The target was the regulatory protein Cro from Pseudomonadota.

Target sequence: MLKSDVKKYYGSFVKAAQALGVSPSAISQWGDVIPEKQAYRLENLTRGKLSVDLSLYSKDSDISASATE

Starting minibinder sequence: NLPVDLSGFSPEEQYFLRRVIMVARKILGIYKKREGLTDDVYEDLVEYIAEVYIEKLYRDPRIMRKSDAQLYRAISRRIARIFSQ

In silico complex, binder last:
């Protein structure tokens, strides 16, 4: 799940942060690929309109797990 | 620059919303530095605060009577709540 897809869906990062219950500073720490845990949460919250692309999370630890939550 | 289109508002309303945006940028500038916000998140926050006050203005135009000090306190409290998630 790309950070840009999240913004496109919610219209703003503030609204995405509110939906996830995180601060805007957490979103500023996201790379182009958002943390895997947050991607699953957004897939659930959006009822699949945003979806997890598992190919983005190829078990490369510096993308999925390092962004903390 | 303005984060929202003000062309649909009266001159008095535009003046009020410019005051809101100025106060929001001042407070969020402190948070941007402290929290390490990226430019995209910072500008989204400014736009969000402006949208909040557009809605408040529709609900009760008497909000335009608030001083800059009153706006600063109210906007500061809201921003602090946003970051306490």
């Amino acid at each position: 799940m790309l950070k840009s897809d999240v913004k496109k869906y919610y219209g703003s990062f503030v609204k995405a942060a509110q939906a996830l219950g995180v601060s805007p500073s957490a979103i500023s720490q996201w790379g182009d690929v958002i943390p895997e845990k947050q991607a699953y949460r957004l897939e659930n919250l959006t009822r699949g309109k945003l979806s997890v692309d598992l190919s983005l999370y190829s078990k490369d630890s510096d993308i999925s797990a390092s962004a903390t939550e | 620059n303005l984060p929202v289109d003000l062309s649909g508002f009266s001159p008095e309303e535009q003046y009020f919303l410019r005051r809101v945006i100025m106060v929001a940028r001042k407070i969020l500038g402190i948070y941007k530095k402290r929290e390490g916000l990226t430019d995209d998140v910072y500008e989204d926050l400014v736009e969000y605060i402006a949208e909040v006050y557009i809605e408040k203005l529709y609900r009760d135009p008497r909000i335009m009577r608030k001083s800059d000090a009153q706006l600063y306190r109210a906007i500061s409290r809201r921003i602090a709540r946003i970051f306490s998630q």

All structures, and every verdict on whether a change strengthened, weakened or maintained binding, were computed rather than measured.

The first step made the replacement Q85M at the binder's C-terminus, where the glutamine only grazed target Val22 and Ser23. It was predicted to be tolerated, without a gain, so the starting design remained the template, the best design so far and the basis for the next step. Methionine lay against target Gly21 and Val22, but extra contact from a probably mobile chain end may be worth little.

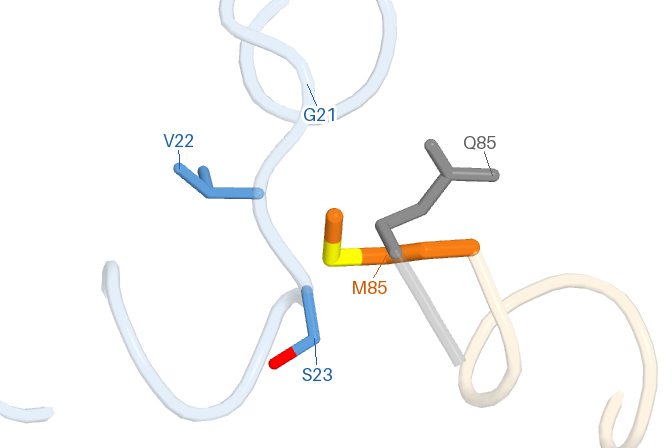
Q85M beside target Gly21, Val22 and Ser23, with the old side chain gray, the new one orange and target residues blue. Each close-up shows one of several predicted models, with close polar atoms joined by dashes; the description keeps to bonds found in a majority of the models.

Next came L37M+L45A+F83D. The binder's loop residue Leu37 had touched target Ser25, Leu45 in its second helix had met target Val14 and Pro24, and Phe83 in its fourth helix had rested on that same proline. The variant ranked far worse, and the model could not place it reliably. A carboxylate beside the nonpolar proline ring may have been costly, though the three effects could not be separated.

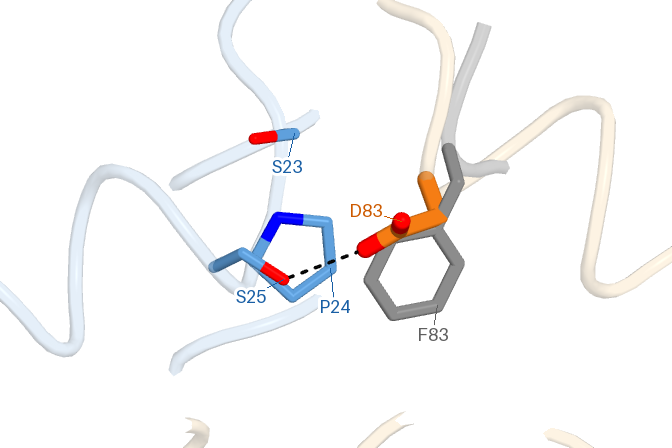
F83D with target Ser23, Pro24 and Ser25.

V41R altered a valine in the binder's second helix that nestled among target Phe13, Pro24, Ile27 and Ser28. Predicted binding was much weaker, and no dependable bound arrangement emerged. This largely hydrophobic patch probably had neither room for a long arginine nor a way to offset its charge.

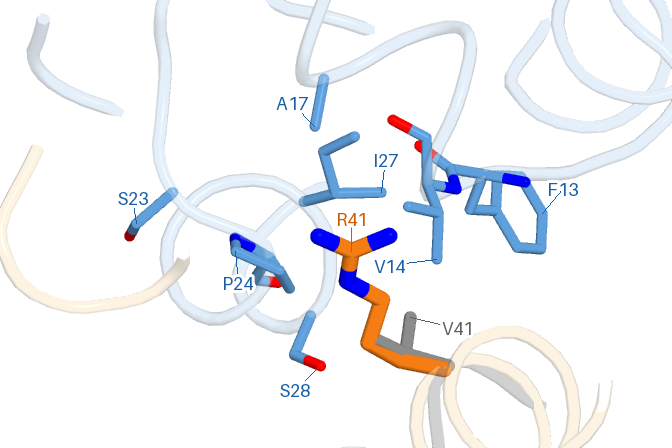
V41R overlaid on the template's pose, near target Phe13, Pro24, Ile27 and Ser28.

E43D shortened an acidic side chain in the same binder helix that had no lasting contact with the target. The replacement was computed to be favorable and entered the template. Aspartate made no steady contact either, so the interface did not explain the gain.

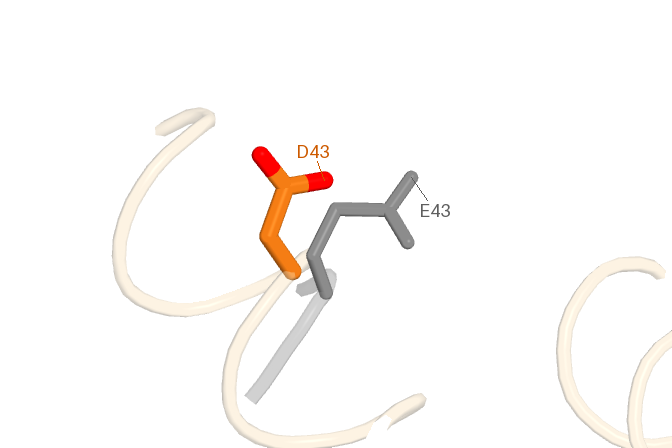
E43D on the binder, with no target residue close enough to draw.

The following step combined V41K+E51N+I82F. Binder Val41 had occupied the hydrophobic patch, Glu51 had brushed target Lys15, and Ile82, in the fourth helix, had leaned on target Pro24. By the model, this variant was far less likely to bind, and its placement was uncertain. Lysine may have repeated the difficulty seen with arginine, although its companions could also have contributed.

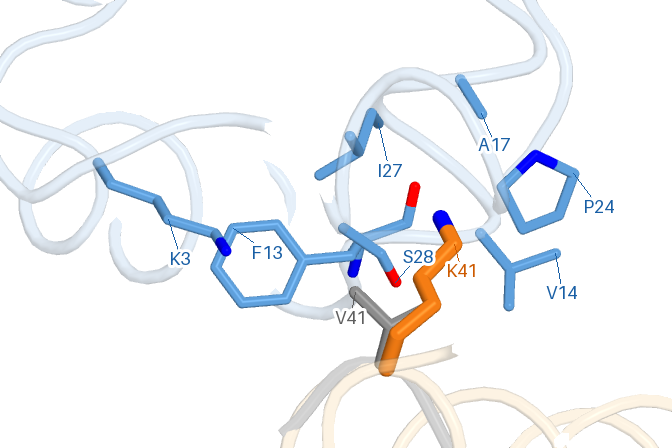
V41K overlaid on the template's pose, near target Phe13, Pro24, Ile27 and Ser28.

D44I replaced an aspartate in the binder's second helix that touched target Lys7 and Phe13, forming a salt bridge to the first and a hydrogen bond to the backbone of the second. It was predicted to be severely damaging, leaving no trustworthy complex. Isoleucine's hydrocarbon side chain can make neither polar interaction, which likely accounted for the loss.

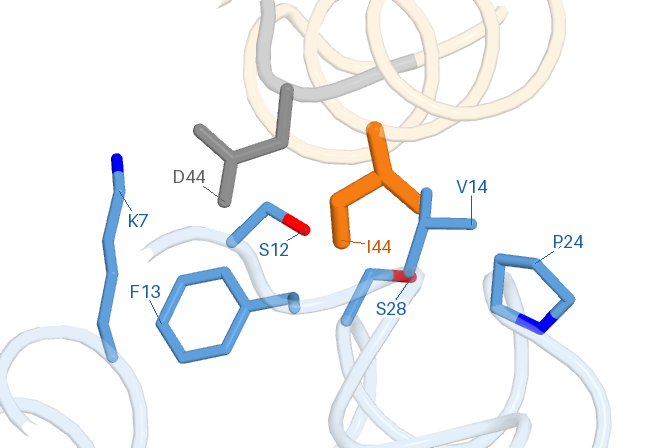
D44I with target Lys7, Ser12, Phe13 and Val14.

In the binder's first helix, K26R exchanged a lysine that made no regular contact with the target. The variant ranked about level, and the template kept lysine. Arginine also stayed out of the interface and preserved the charge, so presumably little changed.

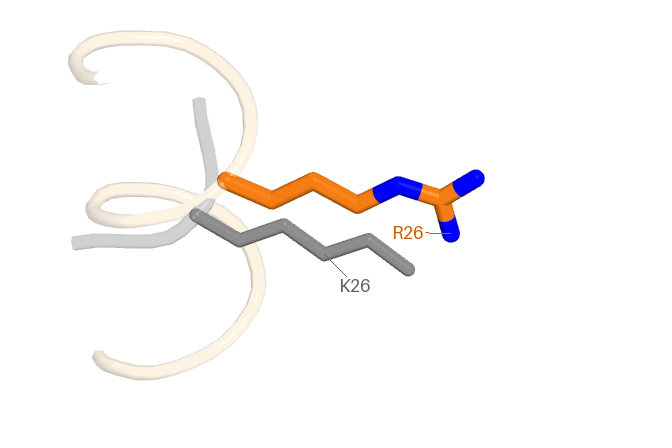
K26R on the binder, with no target residue within drawing range.

D44S returned to the binder aspartate that bonded to target Lys7 and the Phe13 backbone. This was computed to be unfavorable. Serine kept the contact and backbone hydrogen bond with Phe13, and binder Ile82 newly reached target Val14, but the salt bridge was gone. The milder penalty than with isoleucine suggested that the hydrogen bond and the charge each mattered.

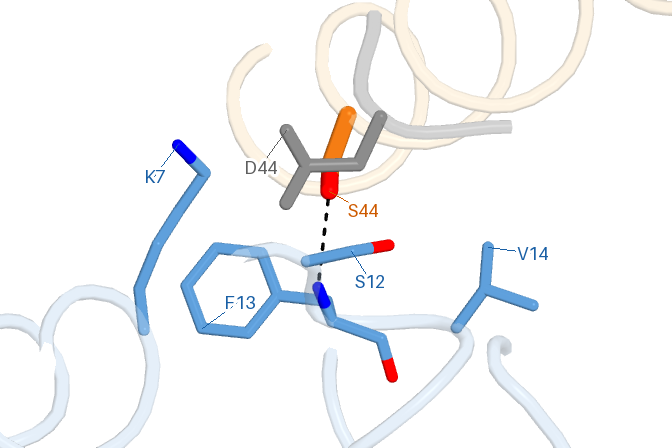
D44S with target Lys7, Ser12, Phe13 and Val14.

L37F put an aromatic ring in place of the binder's loop leucine that lay against target Ser25. The design ranked far worse, with no convincing position on the target. The broader, stiffer side chain may not have fitted where the loop approached the target's helix.

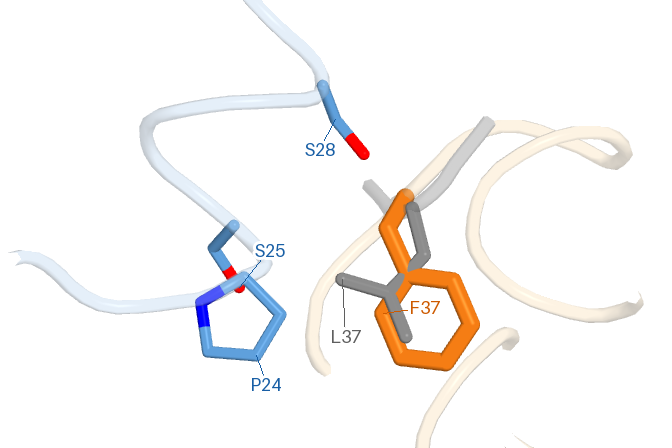
L37F with target Pro24, Ser25 and Ser28.

Y48S trimmed a tyrosine in the binder's second helix that covered target Val14 and hydrogen-bonded to target Gln18. Predicted binding was essentially unchanged, and the template stood. Serine still touched Val14 but lost the bond to Gln18. Binder Asp44 gained a hydrogen bond to the target's Val14 backbone while losing its close packing against Lys7, and binder Val41 lost touch with target Phe13. Either these shifts balanced or the ring contributed little.

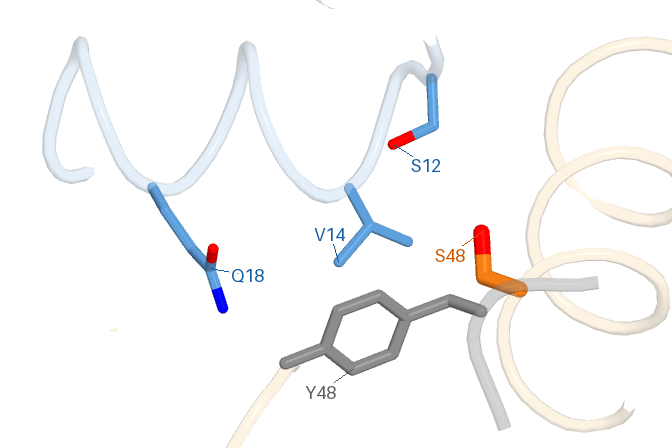
Y48S with target Ser12, Val14 and Gln18.

D44L+E51Q+F83L changed the binder aspartate paired with target Lys7 and Phe13, the glutamate skimming target Lys15, and the phenylalanine on target Pro24. Together they were predicted to be highly damaging, and no reliable complex was found. Losing the polar bonds of Asp44 was a plausible cause, given D44I, but this step did not isolate it.

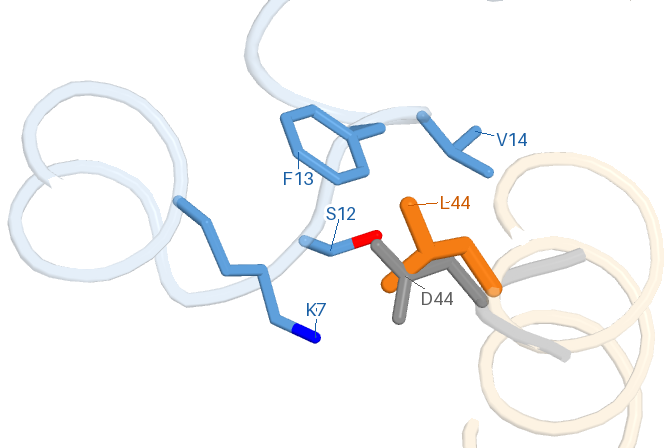
D44L overlaid on the template's pose, near target Lys7, Ser12, Phe13 and Val14.

V41I+F83Y+Q85R enlarged three binder residues: the valine in the hydrophobic patch, the phenylalanine on target Pro24 and the terminal glutamine, which in this template touched target Val22. The model rated the variant much less likely to bind and could not settle its position. Even one extra carbon might have crowded position 41, but the added hydroxyl or charge could equally have been responsible.

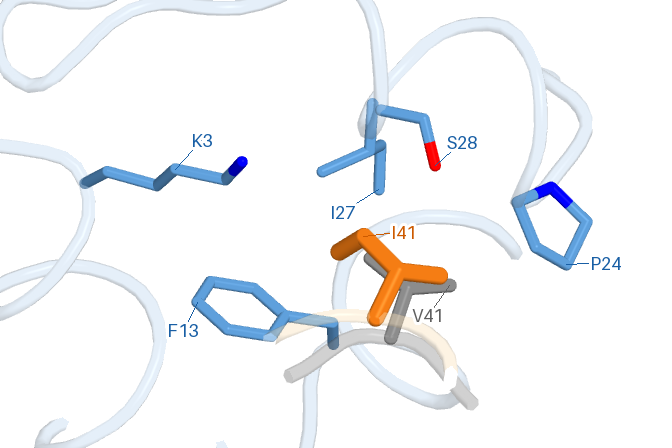
V41I with target Phe13, Pro24, Ile27 and Ser28.

F83Q alone swapped the binder's ring on target Pro24 for a neutral amide. It ranked better and became the template. Glutamine kept the proline contact and added a hydrogen bond to the backbone of target Ser25, while binder Glu35 also touched and hydrogen-bonded to that serine. These bonds may have outweighed the packing that binder Asp44 lost against target Lys7 and Phe13.

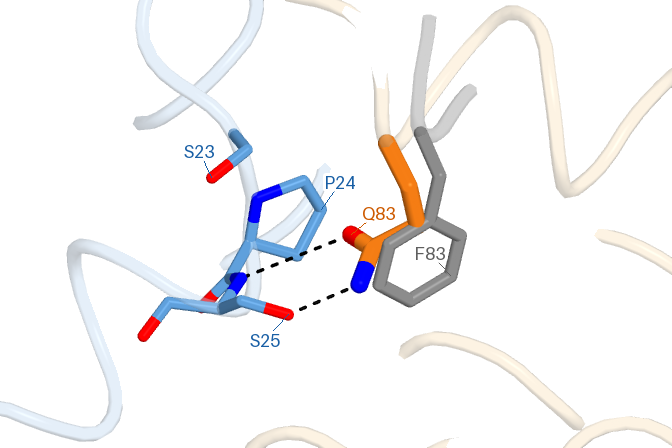
F83Q with target Ser23, Pro24 and Ser25.

Then came L45A+E51N+Q83F. Binder Leu45 had contacted target Val14 and Pro24, Glu51 had no steady target partner by now, and Gln83 had engaged target Pro24 and Ser25. The combination was predicted to be advantageous, and all three replacements were carried forward. Ala45 scarcely reached Val14, Asn51 made no steady contact, and Phe83 sat on Pro24 without the hydrogen bond. Binder Asp44 packed against target Phe13 again, and binder Tyr48 reached target Lys15. Since Q83F merely reversed the previous step, the net gain over the E43D template lay with L45A+E51N. Perhaps a smaller residue let the helix seat better, but neither replacement was tested alone.

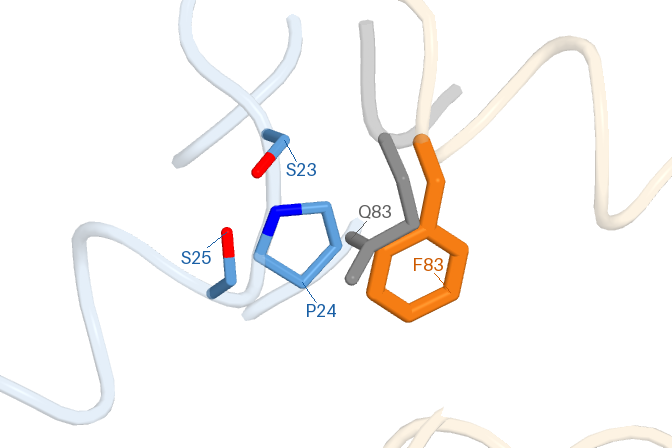
Q83F with target Ser23, Pro24 and Ser25.

T38I changed a binder loop threonine that lay against target Ser28 and hydrogen-bonded to it through both backbone and side chain. The replacement was computed to be neutral and was not kept. Isoleucine retained the packing and backbone bond, suggesting that the hydroxyl was dispensable. The backbone of binder Phe83 gained a bond to target Ser23, perhaps offsetting losses elsewhere: binder Asp40's salt bridge to target Lys3, and the packing of binder Val41 and Asp44 on target Ile27 and Phe13, respectively.

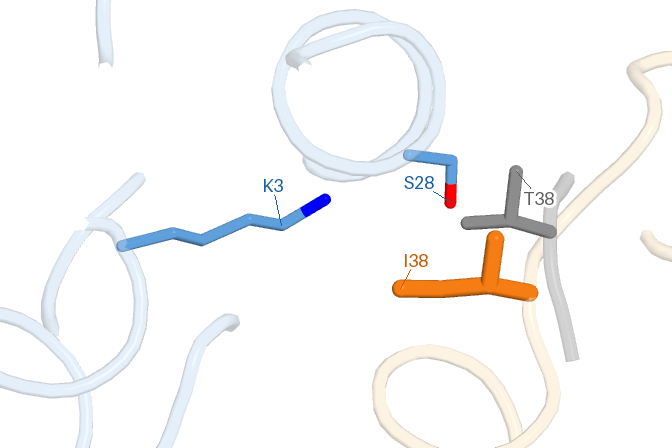
T38I with target Lys3 and Ser28.

I82Q introduced a polar side chain where the binder's isoleucine now spanned target Val14 and Pro24. Predicted binding was weaker. Glutamine made only glancing contact with target Val14, Ser23 and Pro24, probably because a flexible amide covered this mostly nonpolar surface poorly.

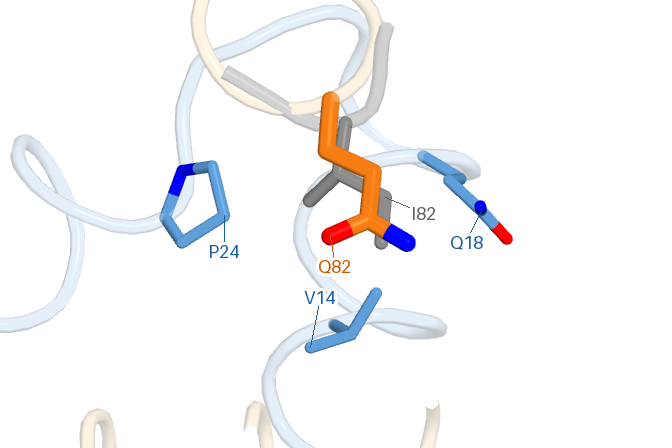
I82Q with target Val14, Gln18 and Pro24.

E35H+A45L+F83L altered the binder's first-helix glutamate, which by now only brushed target Ser25, the alanine grazing target Val14, and the phenylalanine on target Pro24. This variant ranked far worse. His35 lightly touched target Ser25 and Gln29, Leu45 again met Val14 and Pro24, and Leu83 rested on Pro24 with a backbone hydrogen bond to target Ser23. Binder Gly36 gained a backbone bond to target Gln29, while binder Tyr48 lost target Lys15. The contacts did not explain so large a drop, though it was consistent with a preference for alanine at position 45.

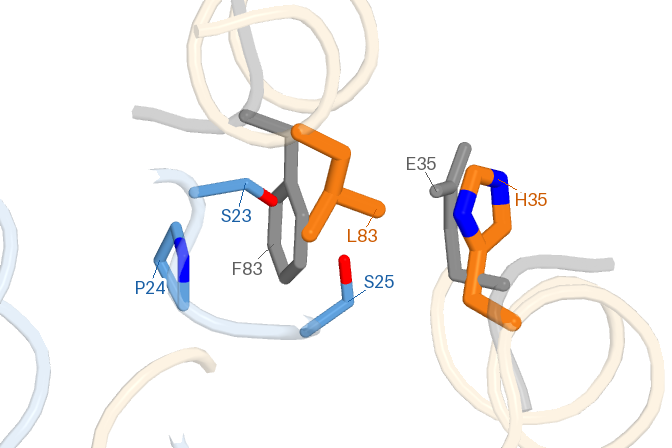
F83L and E35H with target Ser23, Pro24 and Ser25.

The best design overall carried E43D+L45A+E51N. It ranked far better than the start, and its interface was predicted with confidence.

Its sequence: NLPVDLSGFSPEEQYFLRRVIMVARKILGIYKKREGLTDDVYDDAVEYIANVYIEKLYRDPRIMRKSDAQLYRAISRRIARIFSQ

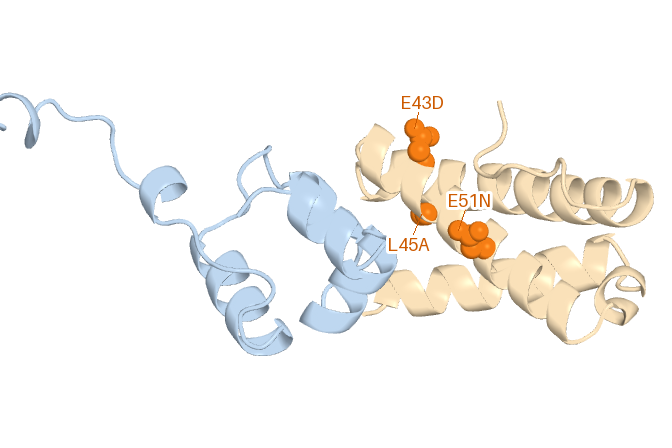
The whole final complex, with the target pale blue, the binder pale orange and side chains that differ from the start as orange spheres.

The predictions favored a binder that covered the target's nonpolar surface with valine at position 41, against target Pro24, Ile27 and Ser28, and isoleucine at 82, across target Val14 and Pro24. Beside these they favored aspartate at 44, which bonded to target Lys7, Ser12 and the backbone of Phe13 and Val14. Binder Asp40 added a salt bridge to target Lys3 but was never varied. In the binder's loop, leucine suited position 37 against target Ser25, while position 38 held target Ser28 with either threonine or isoleucine. Phenylalanine or glutamine could serve at 83, and positions 48 and 85 tolerated the single replacements tried. Asp43 and the pair Ala45 and Asn51 were favored in the binder despite little direct contact.

The predictions argued against arginine, and probably lysine, at binder position 41, a hydrophobic residue or serine at 44, phenylalanine at 37 and glutamine at 82.